# Minibinder mutations against a PadR family transcriptional regulator

The target was a PadR family transcriptional regulator from an unclassified Halobaculum.

Target sequence: MDDDLTAFQRDVLYTVASLGDPYGLAIRDELSDYYGTEVNHGRLYPNLDELADRGYLVKTCHDERKNTYSLTDRGRALIVERHEWEADCILQRSERPAPEPTA

Starting minibinder sequence: SEERRRREREVEAEEEEARENLRKVPDSEDGQRLLAKGEEATRIAEGIPDDAEADIALRVAISYFRLAIALLRQLAAR

Predicted structure:
């Protein structure tokens, strides 16, 4: 299902958002720092390809056979929707009573 | 409290930075939505009397503005 990304795949999308169209090695390094352990190339690159195949990233090939990864509109929407869900969980009944719906 | 006022000033600074970046990409639906959500969280925090509970909402507001900044900077660089 399109909405059923793994936690790792979501972390990749956030990492791309943070780094500004990074090379794959930069993504790997940032995730390794975040997790406190080295992220395996054999785990990362297939997931980058899957995210691109599903329309969350665009992979751009450069002259030295290095790829950069950019968020698509779909990738950005997923991050925004996830952030909103997390924020709603935290804010629970902190909100004032609902505004009146009619005048 | 002094910590709440400091956090409130931080929210204002992040909001202004997000608005500056949105002006560079004014048609960004994601940027507009994130800014609006940050403003909503700010209004929620203003209505909370307990400083610790308000701090949670203020930090949510900051997170929305920071996400907007990150995404808008990428779009503006394209």
């Amino acid at each position: 299902m399109d909405d059923d990304l793994t936690a790792f795949q979501r972390d990749v999308l956030y990492t791309v958002a943070s780094l500004g169209d990074p090379y794959g090695l930069a993504i790997r390094d940032e995730l390794s720092d975040y997790y406190g352990t080295e992220v395996n190339h054999g785990r990362l690159y297939p997931n980058l390809d899957e995210l691109a195949d599903r329309g969350y990233l665009v992979k751009t090939c450069h002259d030295e056979r290095k790829n950069t990864y950019s968020l698509t509109d779909r990738g950005r929407a997923l991050i925004v929707e996830r952030h909103e869900w997390e924020a709603d969980c935290i804010l629970q009944r902190s909100e004032r009573p609902a505004p009146e719906p009619t005048a | 409290s002094e910590e709440r006022r400091r956090r409130e000033r931080e929210v204002e600074a992040e909001e202004e930075e997000a608005r500056e970046n949105l002006r560079k990409v004014p048609d960004s639906e994601d940027g507009q939505r994130l800014l609006a959500k940050g403003e909503e969280a700010t209004r929620i925090a203003e209505g909370i009397p307990d400083d610790a509970e308000a701090d949670i909402a203020l930090r949510v507001a900051i997170s929305y503005f920071r996400l907007a900044i990150a995404l808008l900077r990428q779009l503006a660089a394209r």

All structures and effects on binding described here were computed, and none has been tested experimentally.

## E20R

The first candidate reversed the charge of E20, in binder helix 1, which had no consistent contact with the target. Computed against the starting design, E20R was flat for binding. The arginine did not engage the target either, which probably explained the result. The starting design remained the template, meaning the best design so far and the basis for the next mutation.

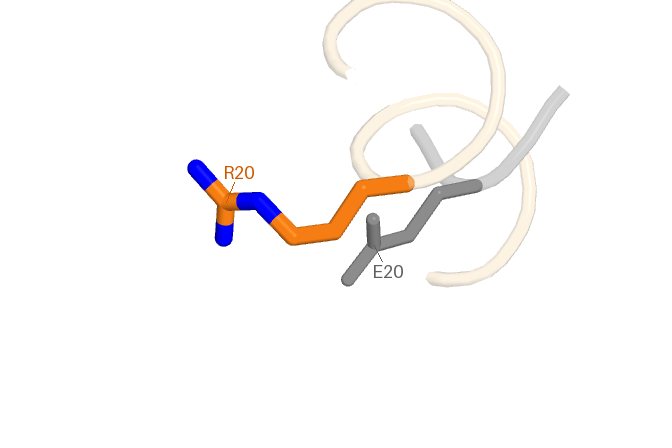
E20R, with the old side chain in gray and the new one in orange; target residues, blue in other close-ups, are too distant to be drawn. Only one of the repeated predictions is pictured each time, with dashes for its possible hydrogen bonds; the text goes by what most predictions agree on, which may be fewer bonds.

## D30F

D30, in binder helix 2, lay against target V80 and was changed to phenylalanine. In the D30F variant, the binder's predicted hold on the target was stronger. The ring kept the V80 contact and also reached target D73, R76 and A77, while binder R33 settled against V80. Covering more of this target helix with a nonpolar group was the likely benefit. This candidate became the template.

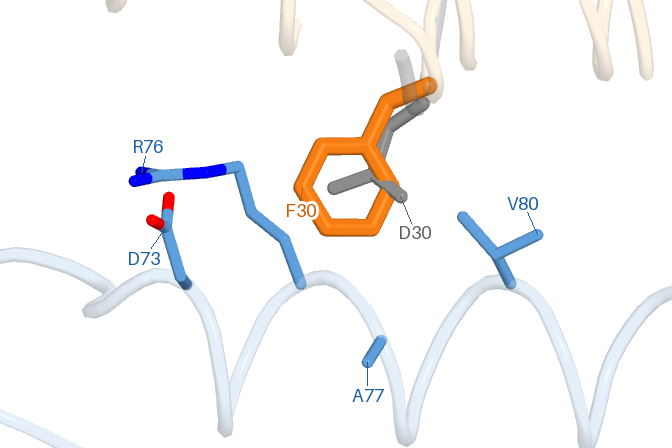
D30F with target D73, R76, A77 and V80.

## Y64S

Serine replaced Y64, a tyrosine in binder helix 3 that rested on target H83, E84 and A87. Y64S was predicted to render the binder far more potent at binding the target. S64 touched H83 and hydrogen-bonded to it, a role previously held by binder S63. Binder L34 also reached H83, and binder K37 gained contact with A87 and a salt bridge to target D88, although binder R78 lost a hydrogen bond to the target backbone. The bulky ring may have kept helix 2 from seating closely. The template now carried D30F/Y64S.

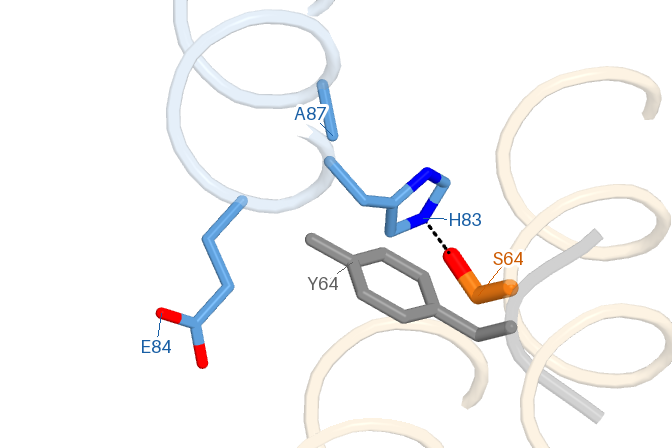
Y64S with target H83, E84 and A87.

## V60L

V60, in binder helix 3, sat on a nonpolar patch formed by target A87, I90 and L91, and was enlarged to leucine. The V60L variant showed essentially unchanged predicted binding. Leucine met the same residues, and binder E40 picked up a contact with L91. Valine apparently covered the patch well enough, and it was kept.

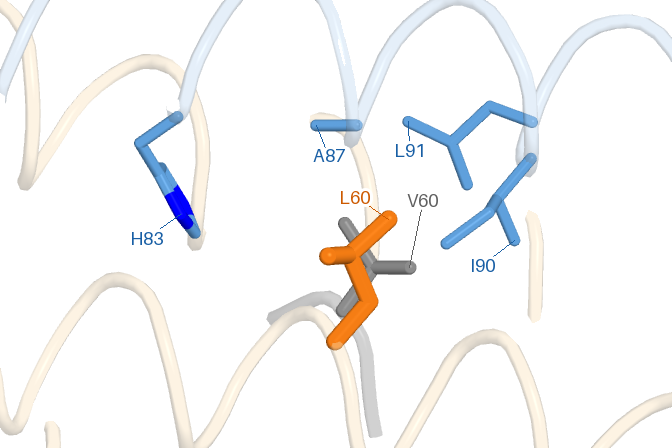
V60L with target H83, A87, I90 and L91.

## V60A

The same valine, in contact with target A87, I90 and L91, was next shortened to alanine. Compared with the template, V60A was computed to be neutral for binding. A60 only grazed target H83 and L91, and the contacts did not explain why the lost packing cost so little. The template stayed as it was.

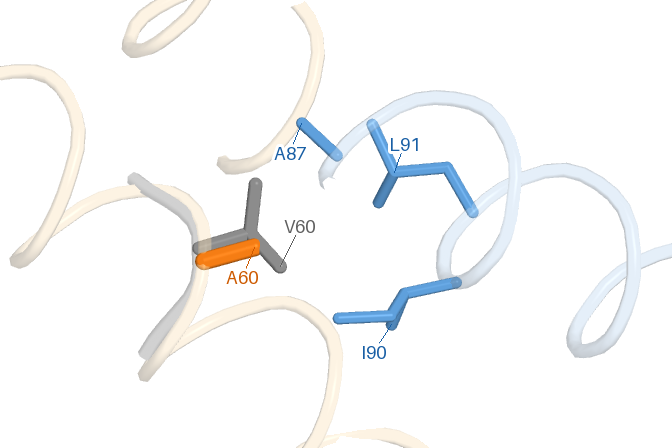
V60A with target A87, I90 and L91.

## F30D

This candidate restored aspartate at binder position 30, where phenylalanine covered target D73, R76, A77 and V80. In the F30D variant, the modeled hold on the target was about the same. D30 kept the V80 contact and formed a salt bridge with R76, which it had lacked in the starting design. With S64 in place, that charge pairing may have made up for the missing ring. The template kept F30.

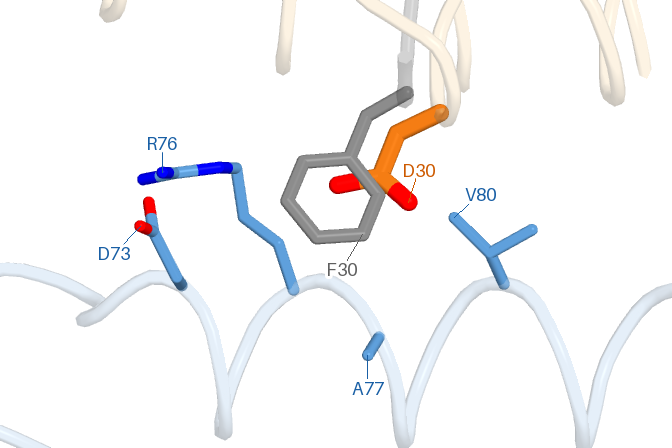
F30D with target D73, R76, A77 and V80.

## E40M

E40, in binder helix 2, placed a negative charge near the similarly charged target D88 and was mutated to methionine. E40M left the binder neither more nor less potent in the predictions. The like-charge pairing disappeared, but methionine found no lasting contact. Any repulsion was probably mild, and the mutation was not adopted.

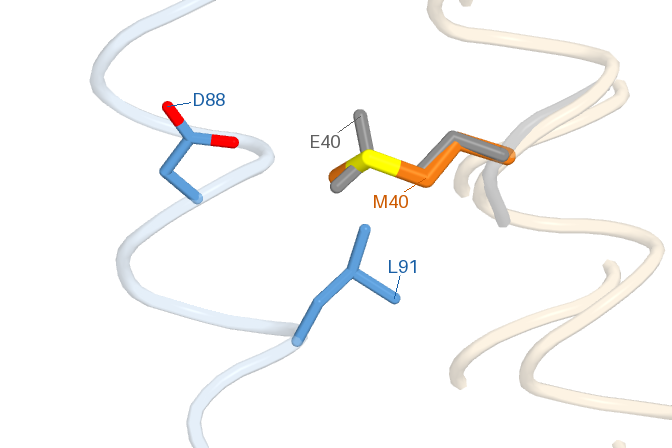
E40M with target D88 and L91.

## S64E

Glutamate replaced binder S64, which touched and hydrogen-bonded to target H83. The S64E variant showed much poorer predicted binding. The binder could not be placed reliably on the target, so no new contacts could be assigned. A longer, charged side chain plausibly fitted badly in the close approach that serine allowed, and burying a charge is costly. S64 was retained.

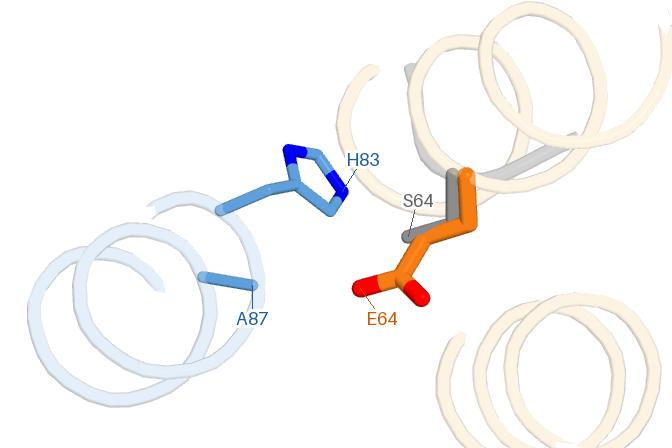
S64E with target H83 and A87.

## E53L

E53, early in binder helix 3, only brushed target S94 and was changed to leucine. Computed against the template, E53L was flat for binding. Leucine made the same marginal contact, so the position seemed too peripheral for a nonpolar side chain to bury much surface. The template was unchanged.

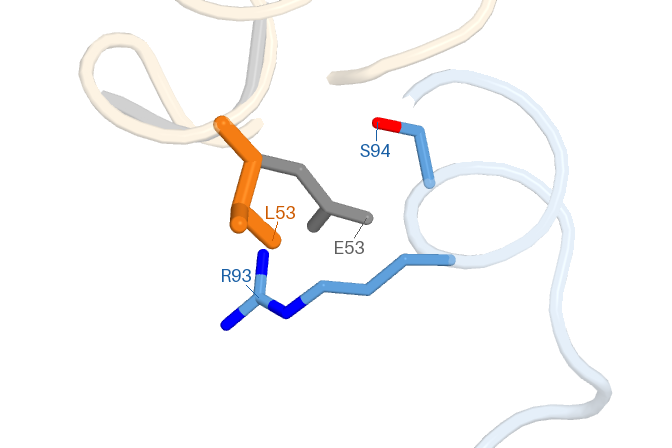
E53L with target R93 and S94.

## K37L

Leucine replaced K37, in binder helix 2, which lay across target E84 and A87 and formed a salt bridge with D88. In the K37L variant, the binder's predicted hold was about unchanged. Leucine preserved the E84 and A87 contacts, but the salt bridge went, along with some packing by binder F30, R33 and L34. This suggested that the charge pair was dispensable. The template kept K37.

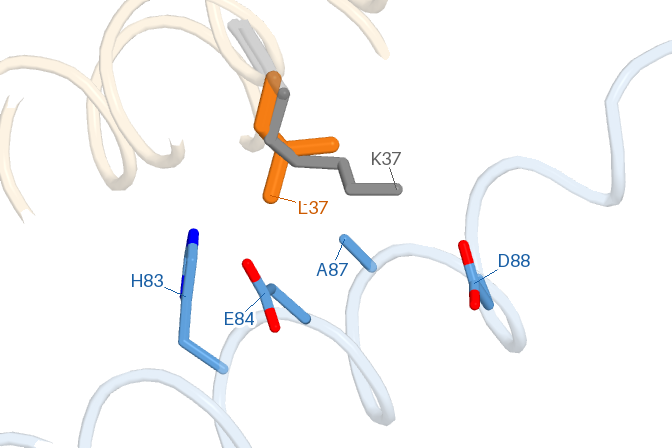
K37L with target H83, E84, A87 and D88.

## L34N

L34, in binder helix 2, nestled against target V80 and H83 and was mutated to asparagine. L34N was predicted to render the binder less potent at binding the target. N34 hardly reached either residue, and binder L67 lost its contact with target I79. A polar amide was probably a poor substitute for leucine on this largely nonpolar surface. The mutation was dropped.

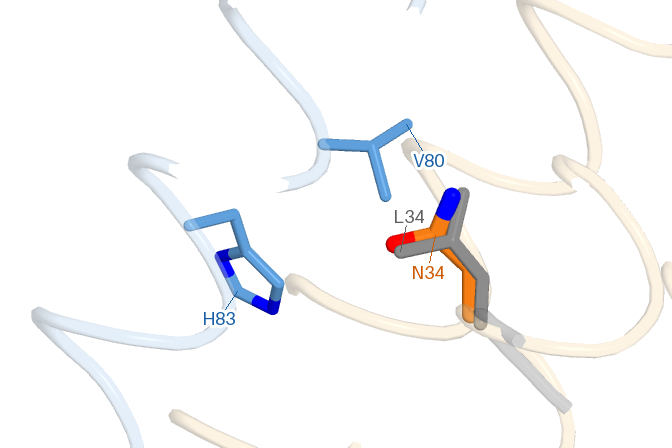
L34N with target V80 and H83.

## Q74A

Alanine replaced Q74, late in binder helix 3, which hydrogen-bonded to the backbone of target V16 and A17 and touched A17 and G20. The Q74A variant showed little change in computed binding. Those interactions gave way to a glancing contact with target D21. Hydrogen bonds at the edge of an interface compete with water, which may be why they were worth little. Q74 stayed in the template.

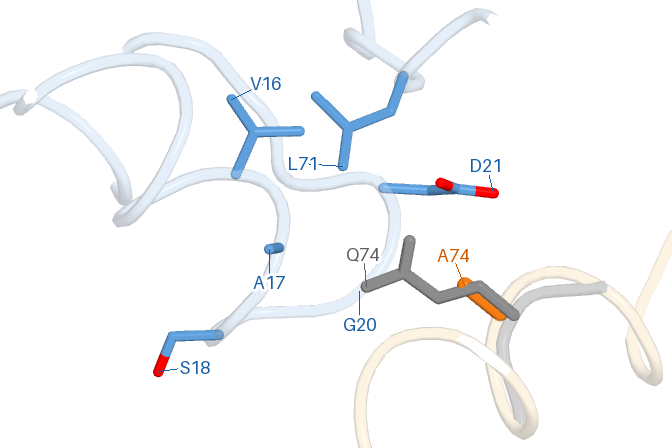
Q74A with target V16, A17, S18, G20, D21 and L71.

## A57V

A57, in binder helix 3, made only faint contact with target L91 and was enlarged to valine. Computed against the template, A57V was positive for binding. Valine lightly touched target I90, L91 and S94, and binder E40 came to rest on L91, while binder R33 lost contact with target V80. The added methyl groups may have filled space beside the nonpolar patch, though such light contacts only partly explained the gain. The template became D30F/A57V/Y64S.

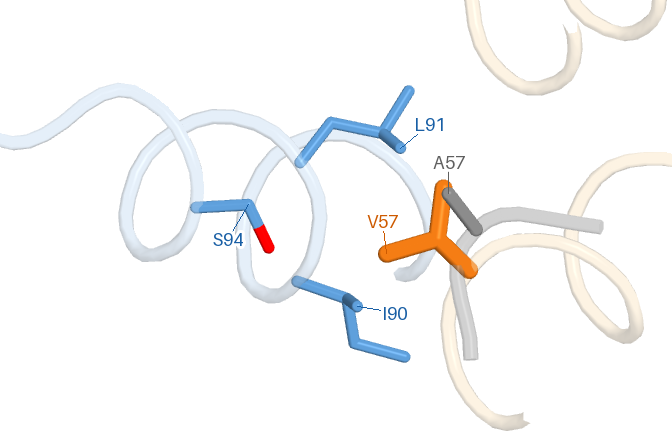
A57V with target I90, L91 and S94.

## A70S

A70, in binder helix 3, skimmed target A17 and was changed to serine. In the A70S variant, the predicted hold on the target was much the same. Serine skimmed target A17 and S18 without forming a hydrogen bond, so its hydroxyl seemed to add nothing useful. It was not carried forward.

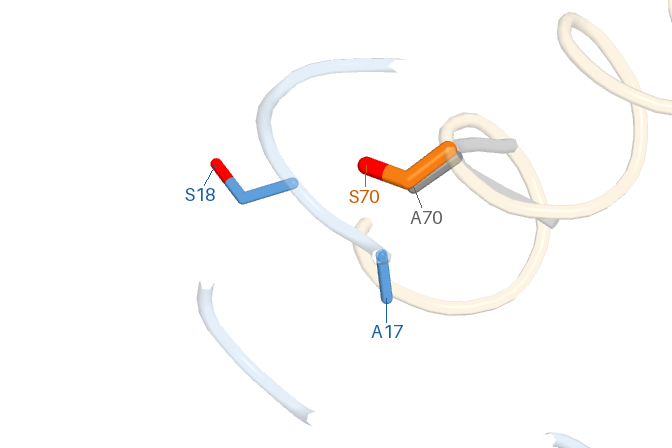
A70S with target A17 and S18.

## S28N

Asparagine replaced S28, in the binder loop before helix 2, which had no regular partner on the target. S28N made the binder neither more nor less potent in the model. N28 also stayed clear of the target. Binder L67 lost contact with target I79 and binder Q74 lost its hydrogen bond to target V16, as also happened with A70S, so these losses seemed tolerable. The template kept S28.

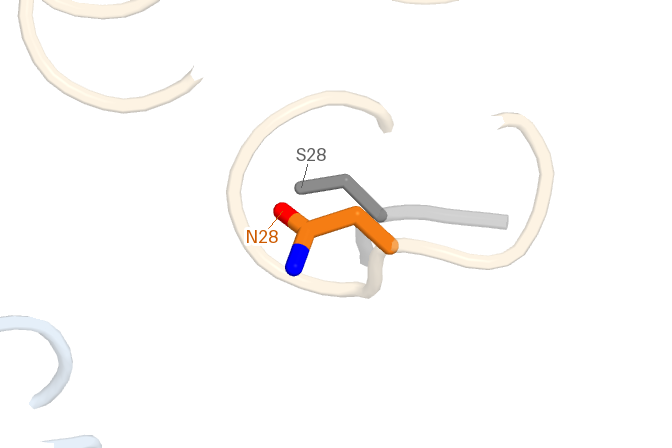
S28N, with no target residue near enough to be drawn.

## L34Y

Binder L34, seated against target V80 and H83, was this time changed to tyrosine. The L34Y variant showed far poorer predicted binding. Tyrosine kept both contacts and even added a hydrogen bond to the V80 backbone. Binder F30 lost target D73, and the L67 and Q74 interactions lost with S28N disappeared again. Each of these losses had been tolerated elsewhere, so the contacts did not account for the size of the drop. The large ring may have crowded a site better suited to leucine. L34 was retained.

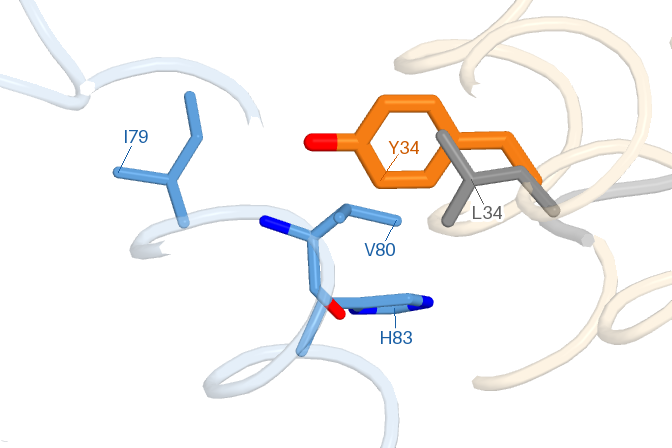
L34Y with target I79, V80 and H83.

## R33Y

R33, in binder helix 2, formed a salt bridge with target E84 and was mutated to tyrosine. Relative to the template, R33Y was computed to be strongly negative for binding. The model gave no dependable arrangement of the complex. Removing the charge partner of E84, adding a rigid ring, or both could have been responsible. The template kept R33.

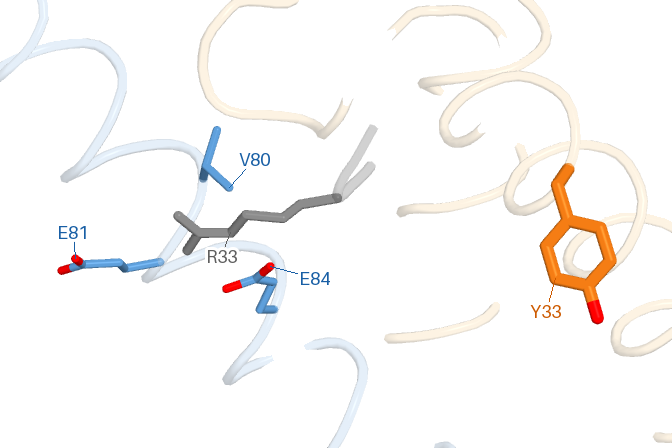
R33Y, with the variant laid onto the template's pose, beside target V80, E81 and E84.

## S64P

Proline replaced binder S64, the hydrogen-bond partner of target H83. In the S64P variant, the binder's predicted hold was much weaker. P64 still touched H83 but made no hydrogen bond to it, and binder F30, L34 and L67 lost contact with target D73, H83 and I79, respectively. Proline lacks both a hydroxyl and a backbone amide hydrogen, so it may also have distorted helix 3. The mutation was not kept.

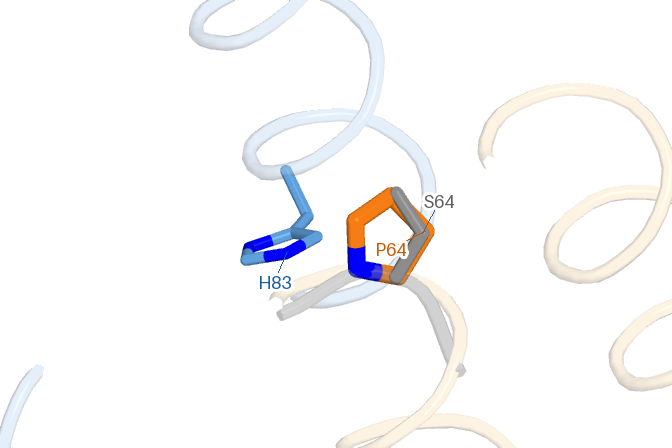
S64P with target H83.

## D30F/A57V/Y64S

The best design overall was D30F/A57V/Y64S. It was predicted to bind far better than the starting design, and its interface was modeled with confidence.

Final minibinder sequence: SEERRRREREVEAEEEEARENLRKVPDSEFGQRLLAKGEEATRIAEGIPDDAEADIVLRVAISSFRLAIALLRQLAAR

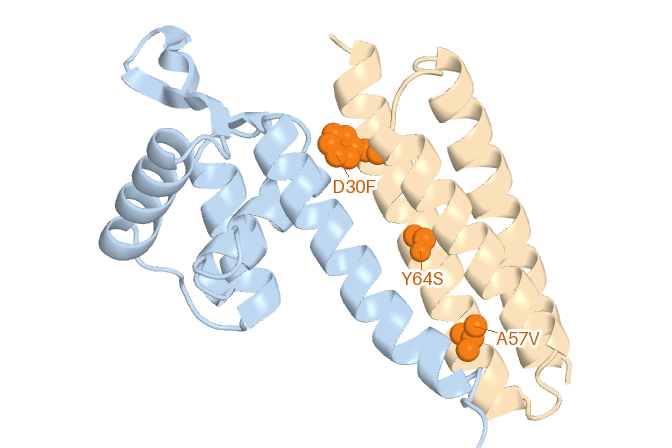
The whole final complex, with the target in pale blue, the binder in pale orange and the D30F/A57V/Y64S side chains as orange spheres.

The predictions favored a binder whose helices 2 and 3 lay along the target surface from D73 to E95, with the strictest requirements around target V80, H83 and E84. At binder position 64 they favored a small hydrogen-bonding partner for H83, with serine far ahead of tyrosine, glutamate and proline. At position 34 they favored a medium-sized aliphatic side chain, leucine, over a polar or aromatic one. At position 33, arginine paired with E84 did far better than tyrosine, the only alternative tried.

Nonpolar side chains on either side of this center brought predicted gains. Valine at binder position 57 did better than alanine beside target I90 and L91. Phenylalanine at position 30 helped near target R76 and V80, although aspartate did about as well once S64 was present. Binder positions 37, 40, 60 and 74 contacted the target but tolerated the mutations tried, while A41, I44, L67, L71 and L75 added contacts whose importance was not tested. Mutations at the outlying binder positions 20, 28, 53 and 70 made little difference. Above all, the predictions favored keeping bulky rings away from binder positions 33, 34 and 64, asparagine away from 34, and glutamate and proline away from 64.